Mutating a minibinder against an ascorbate-specific PTS EIIA component

The starting design is a 68-residue minibinder modelled against the ascorbate-specific PTS system EIIA component from Erysipelotrichia. Its third helix lies along the target, with the second helix supporting one side. All structures and binding effects here are computed rather than measured.

Target sequence: MIKDTLTNELVLTNVECKTWREAIQISGNLLLKAGKIKEPFIGSMAKVVEELGPYMILLPKVCFFHGQPGENVNEPCLSLIVFKDSVYFDDFENQEIKCAFAFGAIDSDSHMQMLMKVAQLLQNEEFISLITNNGEKDKILEIIQKY

Starting design: QSAVERALEILERLPPDEMRKYIRRFVKEYQEEIAGSGISRERRRELIIELLIFFVEFFQEFQSRFSQ

Predicted complex (target, then binder):
């Protein structure tokens, strides 16, 4: 159940955030504070963007930060932050995002069920509208409960 | 052999600058199909899953090239 992964503590809305580096830090800190990752994992997410650019924009304005799977991930995990105002990858053709997931994996095999449910959630048009338009956290969590 | 498995095999043989170009093209093709007006909900879900799998498997396989 995605509701057991994206809990109240792992969803933050109306986030004031000016840079993509700050977005990585905020989204990763949710996982860190919940005990899902160790701090070096956050740096690994930033390195992905630094080395490869923001290829992880899964849907228009929806970013899916991810880092090194393995020892710095304590358990499969996911966080979601929804920005008050757009965040831009200004060093990378000014690509725009309205929200960011942060995703921690131990390995590719152990996460298949979570990834399948995330893909199903991302098909919900009301959910997409909320996370790309600074929607209210309670409404976002209400939809998550159905998955 | 899946499209993700094929992409990972190709990436293994590419120098860093060509790897970046390949990844951008690979992901862009998925993004364009996912956004396409004629795609079924089932097909879109499959593509999203494939792209998410690519994100996890790519970094697992190529981490050593970026941590240095």
């Amino acid at each position: 159940m995605i509701k057991d992964t994206l809990t109240n503590e792992l969803v933050l809305t109306n986030v004031e955030c000016k840079t993509w580096r700050e977005a990585i830090q905020i989204s990763g800190n949710l996982l860190l504070k919940a005990g899902k990752i160790k701090e070096p994992f956050i740096g690994s997410m930033a390195k992905v963007v630094e080395e490869l650019g923001p290829y992880m924009i899964l849907l228009p304005k929806v970013c899916f930060f991810h880092g090194q799977p393995g020892e710095n991930v304590n358990e499969p995990c996911l966080s979601l932050i929804v920005f008050k105002d757009s965040v831009y990858f200004d060093d990378f053709e000014n690509q725009e995002i309205k929200c960011a997931f942060a995703f921690g994996a131990i390995d590719s095999d152990s996460h298949m069920q979570m990834l399948m449910k995330v893909a199903q959630l991302l098909q919900n048009e009301e959910f997409i509208s909320l996370i790309t338009n600074n929607g209210e956290k309670d409404k976002i969590l209400e939809i998550i409960q159905k998955y | 052999q899946s499209a993700v498995e094929r992409a990972l095999e190709i990436l293994e043989r590419l120098p860093p600058d060509e790897m970046r170009k390949y990844i951008r093209r690979f992901v862009k093709e998925y993004q364009e199909e996912i956004a396409g007006s004629g795609i079924s909900r089932e097909r879109r879900r499959e593509l999203i899953i494939e792209l998410l799998i690519f994100f996890v498997e790519f970094f697992q396989e190529f981490q050593s090239r970026f941590s240095q």

On helix 3, binder I48, L52, F55 and V56 cover a largely hydrophobic surface that includes target L58, F64, F103, L115 and A119. Binder R41, R44 and R45 gather around target Q123, while at the other end binder F59, Q63 and F66 reach target V48, E51, L52 and the loop around Q68. From helix 2, binder I23 and V27 rest on target Y55.

Step 1. Introducing I39T, F55G and V56I lowers the predicted affinity, so the starting design remains the current lead. Binder F55 sits among target Y55, M56, L58, F64 and H66, whereas glycine only grazes Y55 and H66. Binder I56 keeps valine's partners, and loop position 39 has no steady contact in either form. Losing the aromatic ring is the likeliest cause, though it is not tested alone.

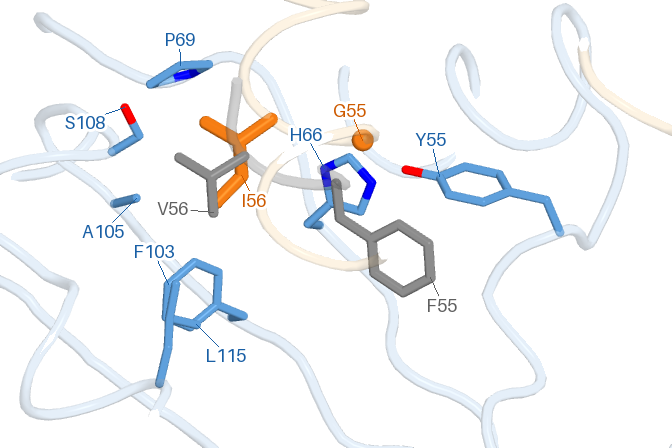
Binder V56I and F55G near target Y55, H66 and F103, with old side chains gray, new ones orange and target residues blue. These views use one predicted model apiece and draw its polar contacts as dashes; the discussion ignores those that don't recur across predictions.

Step 2. Here I23L and Q31R are examined, and predicted binding is essentially unaffected. Leucine, like isoleucine, lies against target L52 and Y55. Binder R31 preserves the hydrogen bond to the target I57 backbone and adds contact with target L58, but binder R20 loses its salt bridge to target E51. Gains and losses may cancel, and the pair is not carried forward.

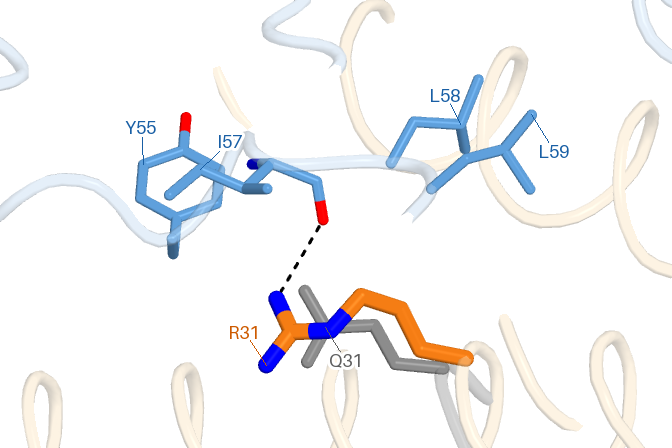
Binder Q31R beside target Y55, I57, L58 and L59.

Step 3. Consider R24P with L52E, which is predicted to worsen binding and is dropped. Binder L52 nestles against target L58, F64 and L115; glutamate gives up F64 and hydrogen-bonds to target H66. That bond probably does not repay the cost of burying a charge. Binder position 24 only brushes the target either way, but proline may also strain helix 2.

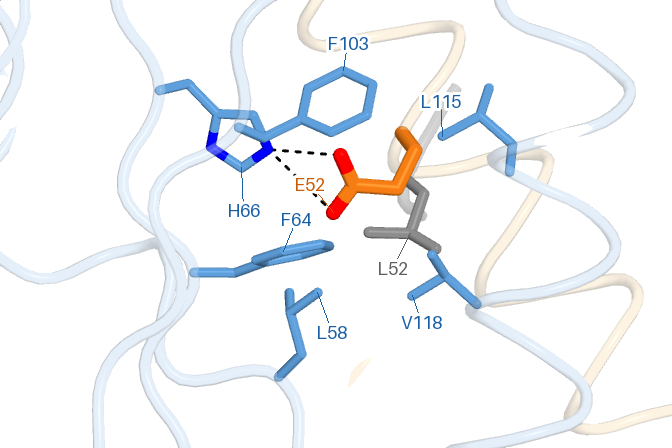
Binder L52E among target L58, F64, H66 and L115.

Step 4. The R45T and F59V variant gains modelled binding strength and becomes the current lead. Threonine largely withdraws from target A119 and Q123, where arginine rested. Valine keeps target V48, Q68 and P69 but leaves G67, and binder I48 gains target L122. Smaller side chains toward both ends may let helix 3 seat more comfortably, although neither mutation can be credited separately.

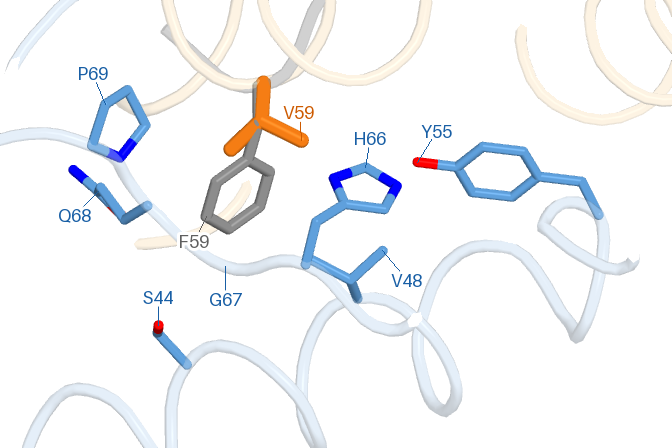
Binder F59V near target V48, G67, Q68 and P69.

Step 5. Predicted binding after V27W and E57T: greatly reduced, and neither is kept. Valine contacts only target Y55, while tryptophan hydrogen-bonds to its backbone and spreads over target M56, I57 and L58. However, binder F55 loses target L58, and binder R20 and I23 lose target L52, suggesting that the large ring displaces its neighbours. Threonine also loosens the glutamate's contact with target S108.

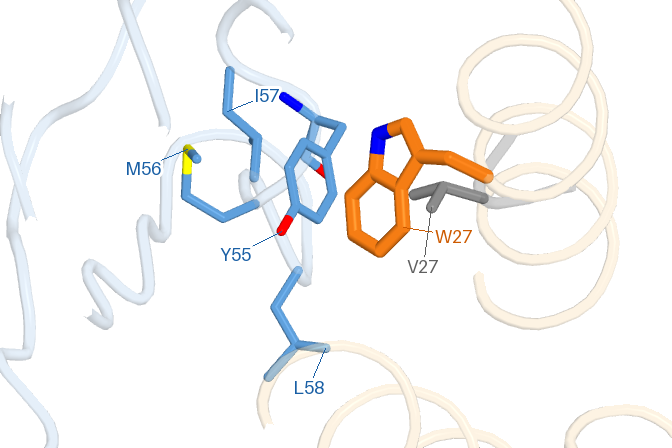
Binder V27W alongside target Y55, M56, I57 and L58.

Step 6. Introducing Q63A and F66L keeps the predicted affinity about level, and the current lead stands. Alanine gives up a hydrogen bond to target Q68. Leucine retains target E51 and L52 but no longer reaches target K47. Neither that bond nor the aromatic ring appears essential at this end of helix 3.

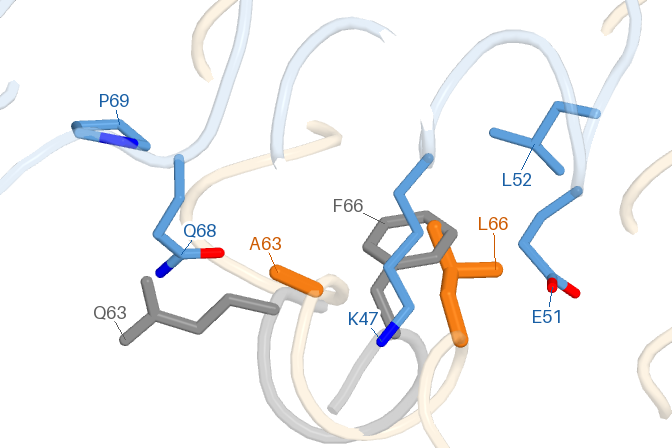
Binder F66L and Q63A with target K47, E51, L52 and Q68.

Step 7. Here R24Y, Q31E and F66W are examined. Predicted binding is sharply diminished, and the set is discarded. In the current lead, binder R24 forms a salt bridge with target E93, binder Q31 hydrogen-bonds to the target I57 backbone, and binder F66 lies on target K47, E51 and L52. The variant cannot be placed reliably, so there are no new contacts to explain the result.

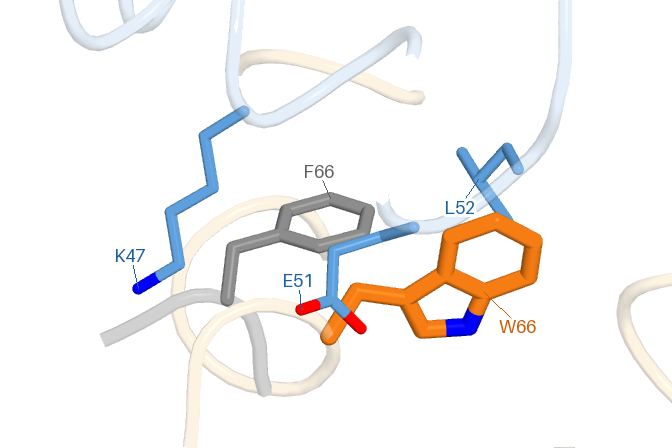
Binder F66W, laid onto the earlier design's pose, near target K47, E51 and L52.

Step 8. Consider R20K, I48R and F55M, which together make predicted binding far worse and are not retained. Binder I48 contacts target A119 and L122, whereas arginine lies against target L59. Methionine keeps most of the ring's partners, exchanging target M56 for F103, and lysine makes a salt bridge with target E51. A charge at the hydrophobic binder position 48 is a plausible cause, though the lost ring may contribute.

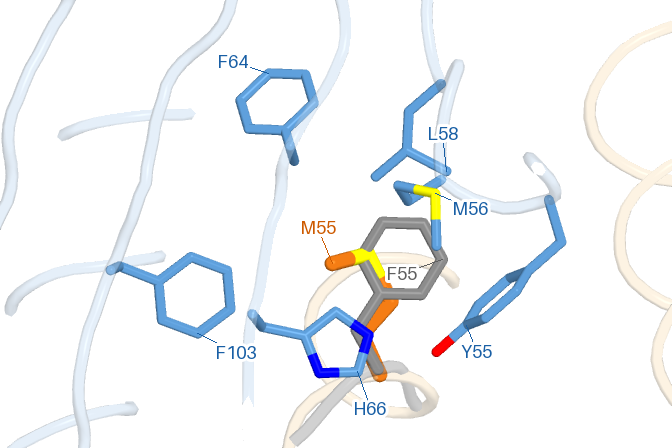
Binder F55M among target Y55, M56, L58, F64, H66 and F103.

Step 9. The I34E and T45S variant loses modelled binding strength against the current lead, which stays. Glutamate settles against target L59 and serine against target Q123, both only skimmed by the previous side chains. Meanwhile binder R41 no longer rests on target Q123. The contacts give no clear explanation, although a carboxylate beside a leucine may be unfavorable.

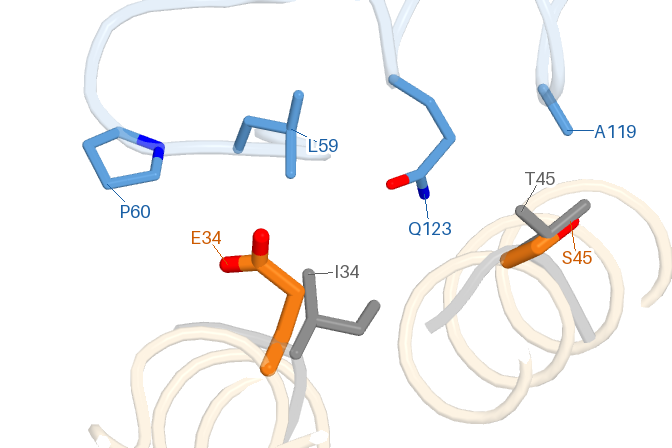
Binder T45S and I34E with target L59, P60, A119 and Q123.

Step 10. Predicted binding after I49Y, L52W and V56R: much reduced, with no change of lead. Tyrosine trades target A119 for L115. Tryptophan leaves target L58 and adds H66, F103 and V118, while arginine leaves target F103 and hydrogen-bonds to target H111 and the S108 backbone. Binder I48 and I53 lose target L122 and M112, respectively, so the combined bulk may be levering the helix out of position.

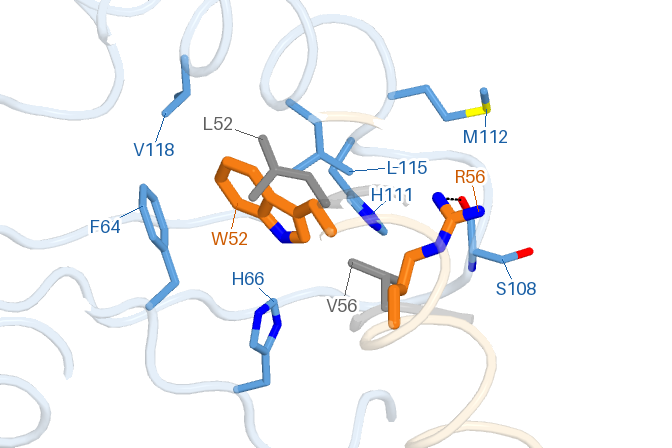
Binder L52W and V56R near target F64, H66, S108, H111 and L115.

Step 11. Introducing R44W and V56M leaves the expected affinity about the same, and neither is adopted. Tryptophan keeps arginine's contact with target Q123 and extends to target L59 and L122. Methionine holds target F103 but lets go of A105 and S108. The wider coverage at one site may offset the narrower coverage at the other.

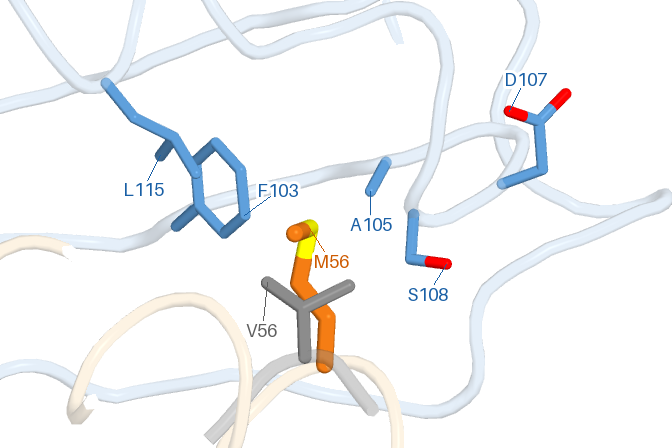
Binder V56M beside target F103, A105 and S108.

Step 12. Here R41Q and I48D are examined. Predicted binding falls steeply, and both are rejected. The mutations replace an arginine that hydrogen-bonds to the target Q123 backbone and an isoleucine seated on target A119 and L122. No trustworthy arrangement of the complex emerges. Aspartate would be costly to strip of water on this nonpolar patch, an inference consistent with step 8.

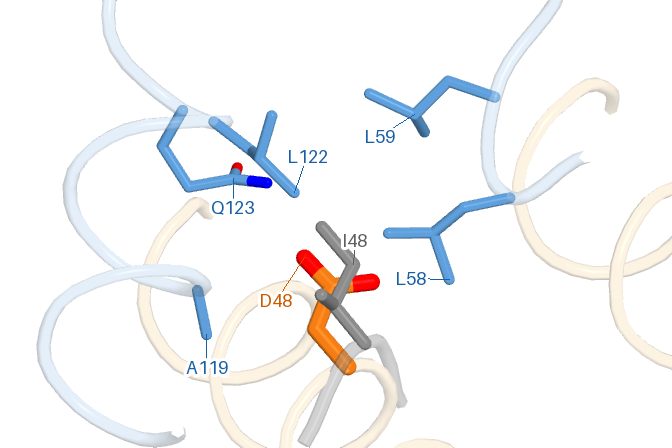
Binder I48D, laid onto the earlier design's pose, near target L58, A119 and L122.

Step 13. Consider L52M with V56I, which improves predicted binding and joins R45T and F59V in the current lead. Methionine keeps target L58, F64 and L115 and extends to V118 and A119. Isoleucine keeps target F103 and exchanges A105 and S108 for H111 and L115. Modest, uncharged extensions seem to fill the space against the target helix. Since V56I is compatible with a gain here, F55G looks more suspect in step 1.

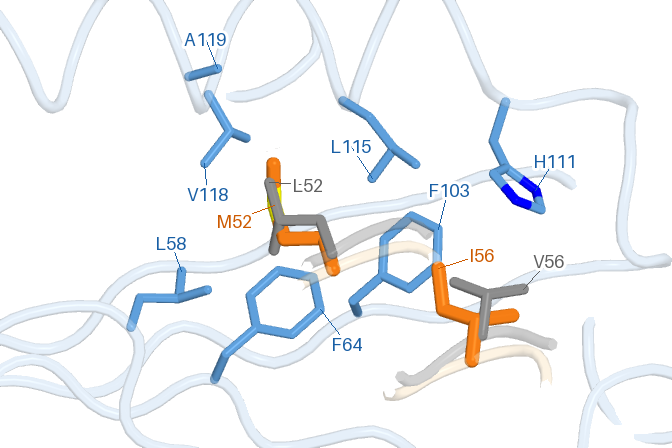
Binder L52M and V56I among target F64, F103, H111, L115, V118 and A119.

Step 14. The R44V, I48R and F62Y variant loses a great deal of modelled binding strength and is set aside. Arginine again lies against target L59, abandoning isoleucine's contact with target A119. Valine loses target Q123, and binder position 62 has no steady contact before or after. Binder M52 and I56 also lose target V118 and F103, respectively, suggesting that the disturbance spreads into the centre of the interface.

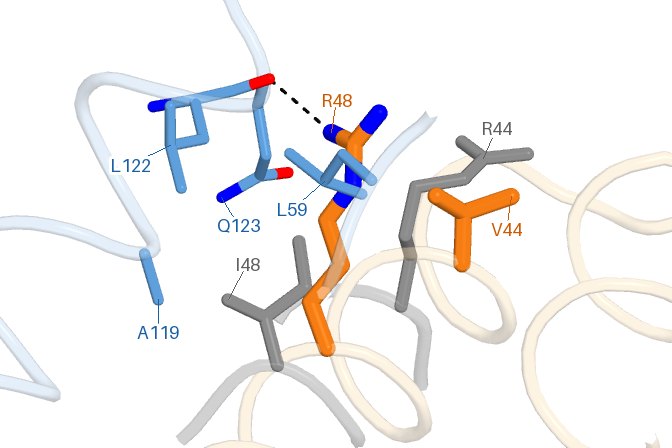
Binder I48R and R44V with target L59, A119, L122 and Q123.

Step 15. Predicted binding after R41K and I53V: roughly unchanged, so the current lead holds. The hydrogen bond from binder position 41 to target Q123 disappears, leaving a glancing contact. Valine only skims target M112, on which isoleucine rested. Both positions appear to tolerate these conservative replacements.

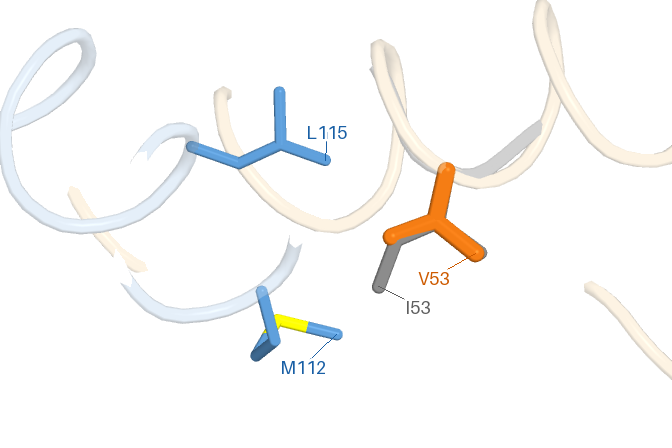
Binder I53V beside target M112 and L115.

Step 16. Introducing R24N and I48G greatly lowers the predicted affinity, and the pair is dropped. Glycine loses target A119 and scarcely reaches target L58, while binder I49 and M52 lose target M116 and A119, respectively. Binder position 24 goes from no steady contact to a faint one with target L52. The likelier cause is glycine, which removes a hydrophobic side chain and may loosen helix 3.

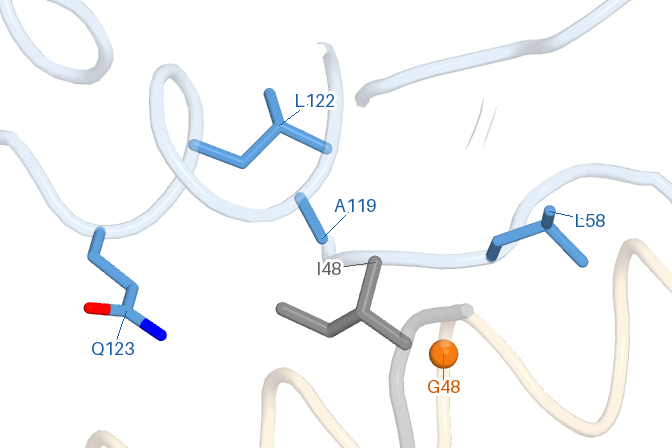
Binder I48G near target L58, A119, L122 and Q123.

Step 17. Here I23L, R24K and Q31R are examined. Predicted binding is enhanced, and all three enter the current lead. Leucine stays on target Y55, position 24 still has no steady contact, and arginine leans on target I57 in place of glutamine's hydrogen bond. New hydrogen bonds link the binder V59 backbone to target Q68 and binder Q63 to target E51. Because I23L and Q31R are neutral in step 2, the gain may depend on R24K or on the altered helix 3.

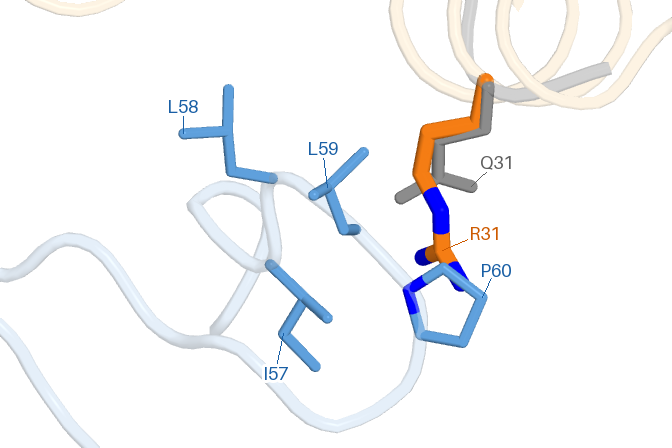
Binder Q31R alongside target I57, L58, L59 and P60.

Step 18. Consider I56L with F66T, which is expected to worsen binding and is not kept. Leucine retains target F103 and H111 but swaps L115 for H66, and threonine loses the ring's contact with target L52. Both hydrogen bonds gained in step 17 disappear. Either the changed branching at binder position 56 or the small polar residue at 66 could be responsible.

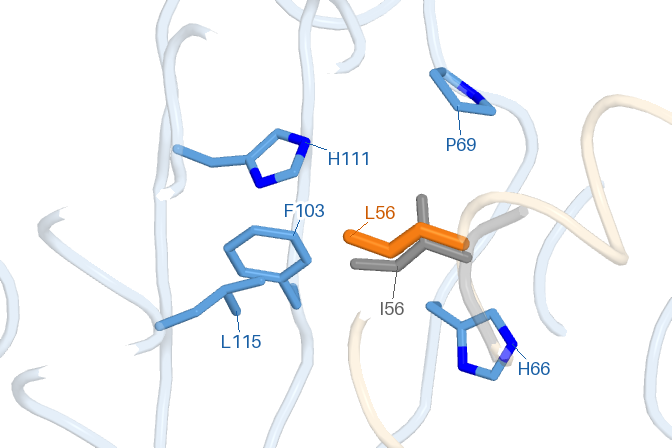
Binder I56L among target H66, F103, H111 and L115.

The best design overall comes from step 17 and carries I23L, R24K, Q31R, R45T, L52M, V56I and F59V. It is predicted to bind far better than the starting design, and its interface is modelled with confidence.

Final design: QSAVERALEILERLPPDEMRKYLKRFVKEYREEIAGSGISRERRTELIIELMIFFIEFVQEFQSRFSQ

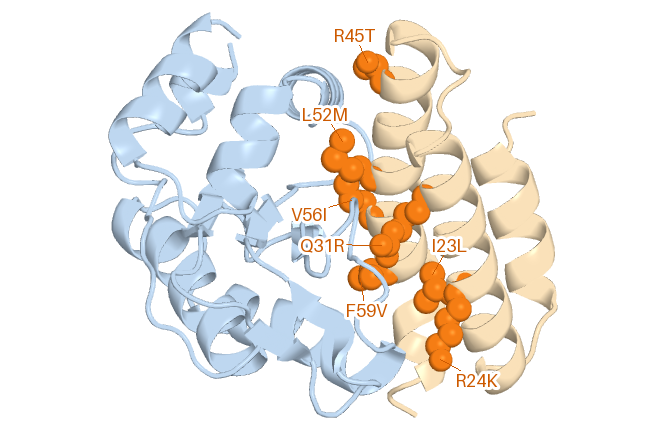
The final complex, with the target pale blue, the binder pale orange and side chains that differ from the start as orange spheres.

For this target, the predictions favor a helix with a closely fitted hydrophobic face at binder positions 48, 52, 55 and 56. Mutations are always tested in groups, so each preference is an inference. Binder position 48 favors isoleucine against target L58 and A119; every variant with arginine, aspartate or glycine there fares far worse. Position 52 suits a flexible nonpolar chain such as methionine, spanning target F64, L115 and V118. Position 55 does best as phenylalanine among target Y55, F64 and H66, and position 56 as isoleucine against target F103, H111 and L115.

Around this core, the predictions favor compact residues at binder positions 45 and 59, here threonine and valine, and phenylalanine or leucine at 66 against target L52. Helix 2 does well with leucine at 23 on target Y55 and arginine at 31 on target I57, while binder positions 41, 44, 53 and 63 tolerate some change. The predictions disfavor charge or glycine in the core and tryptophan at binder positions 27 or 52, even where the new side chain adds contacts or hydrogen bonds of its own.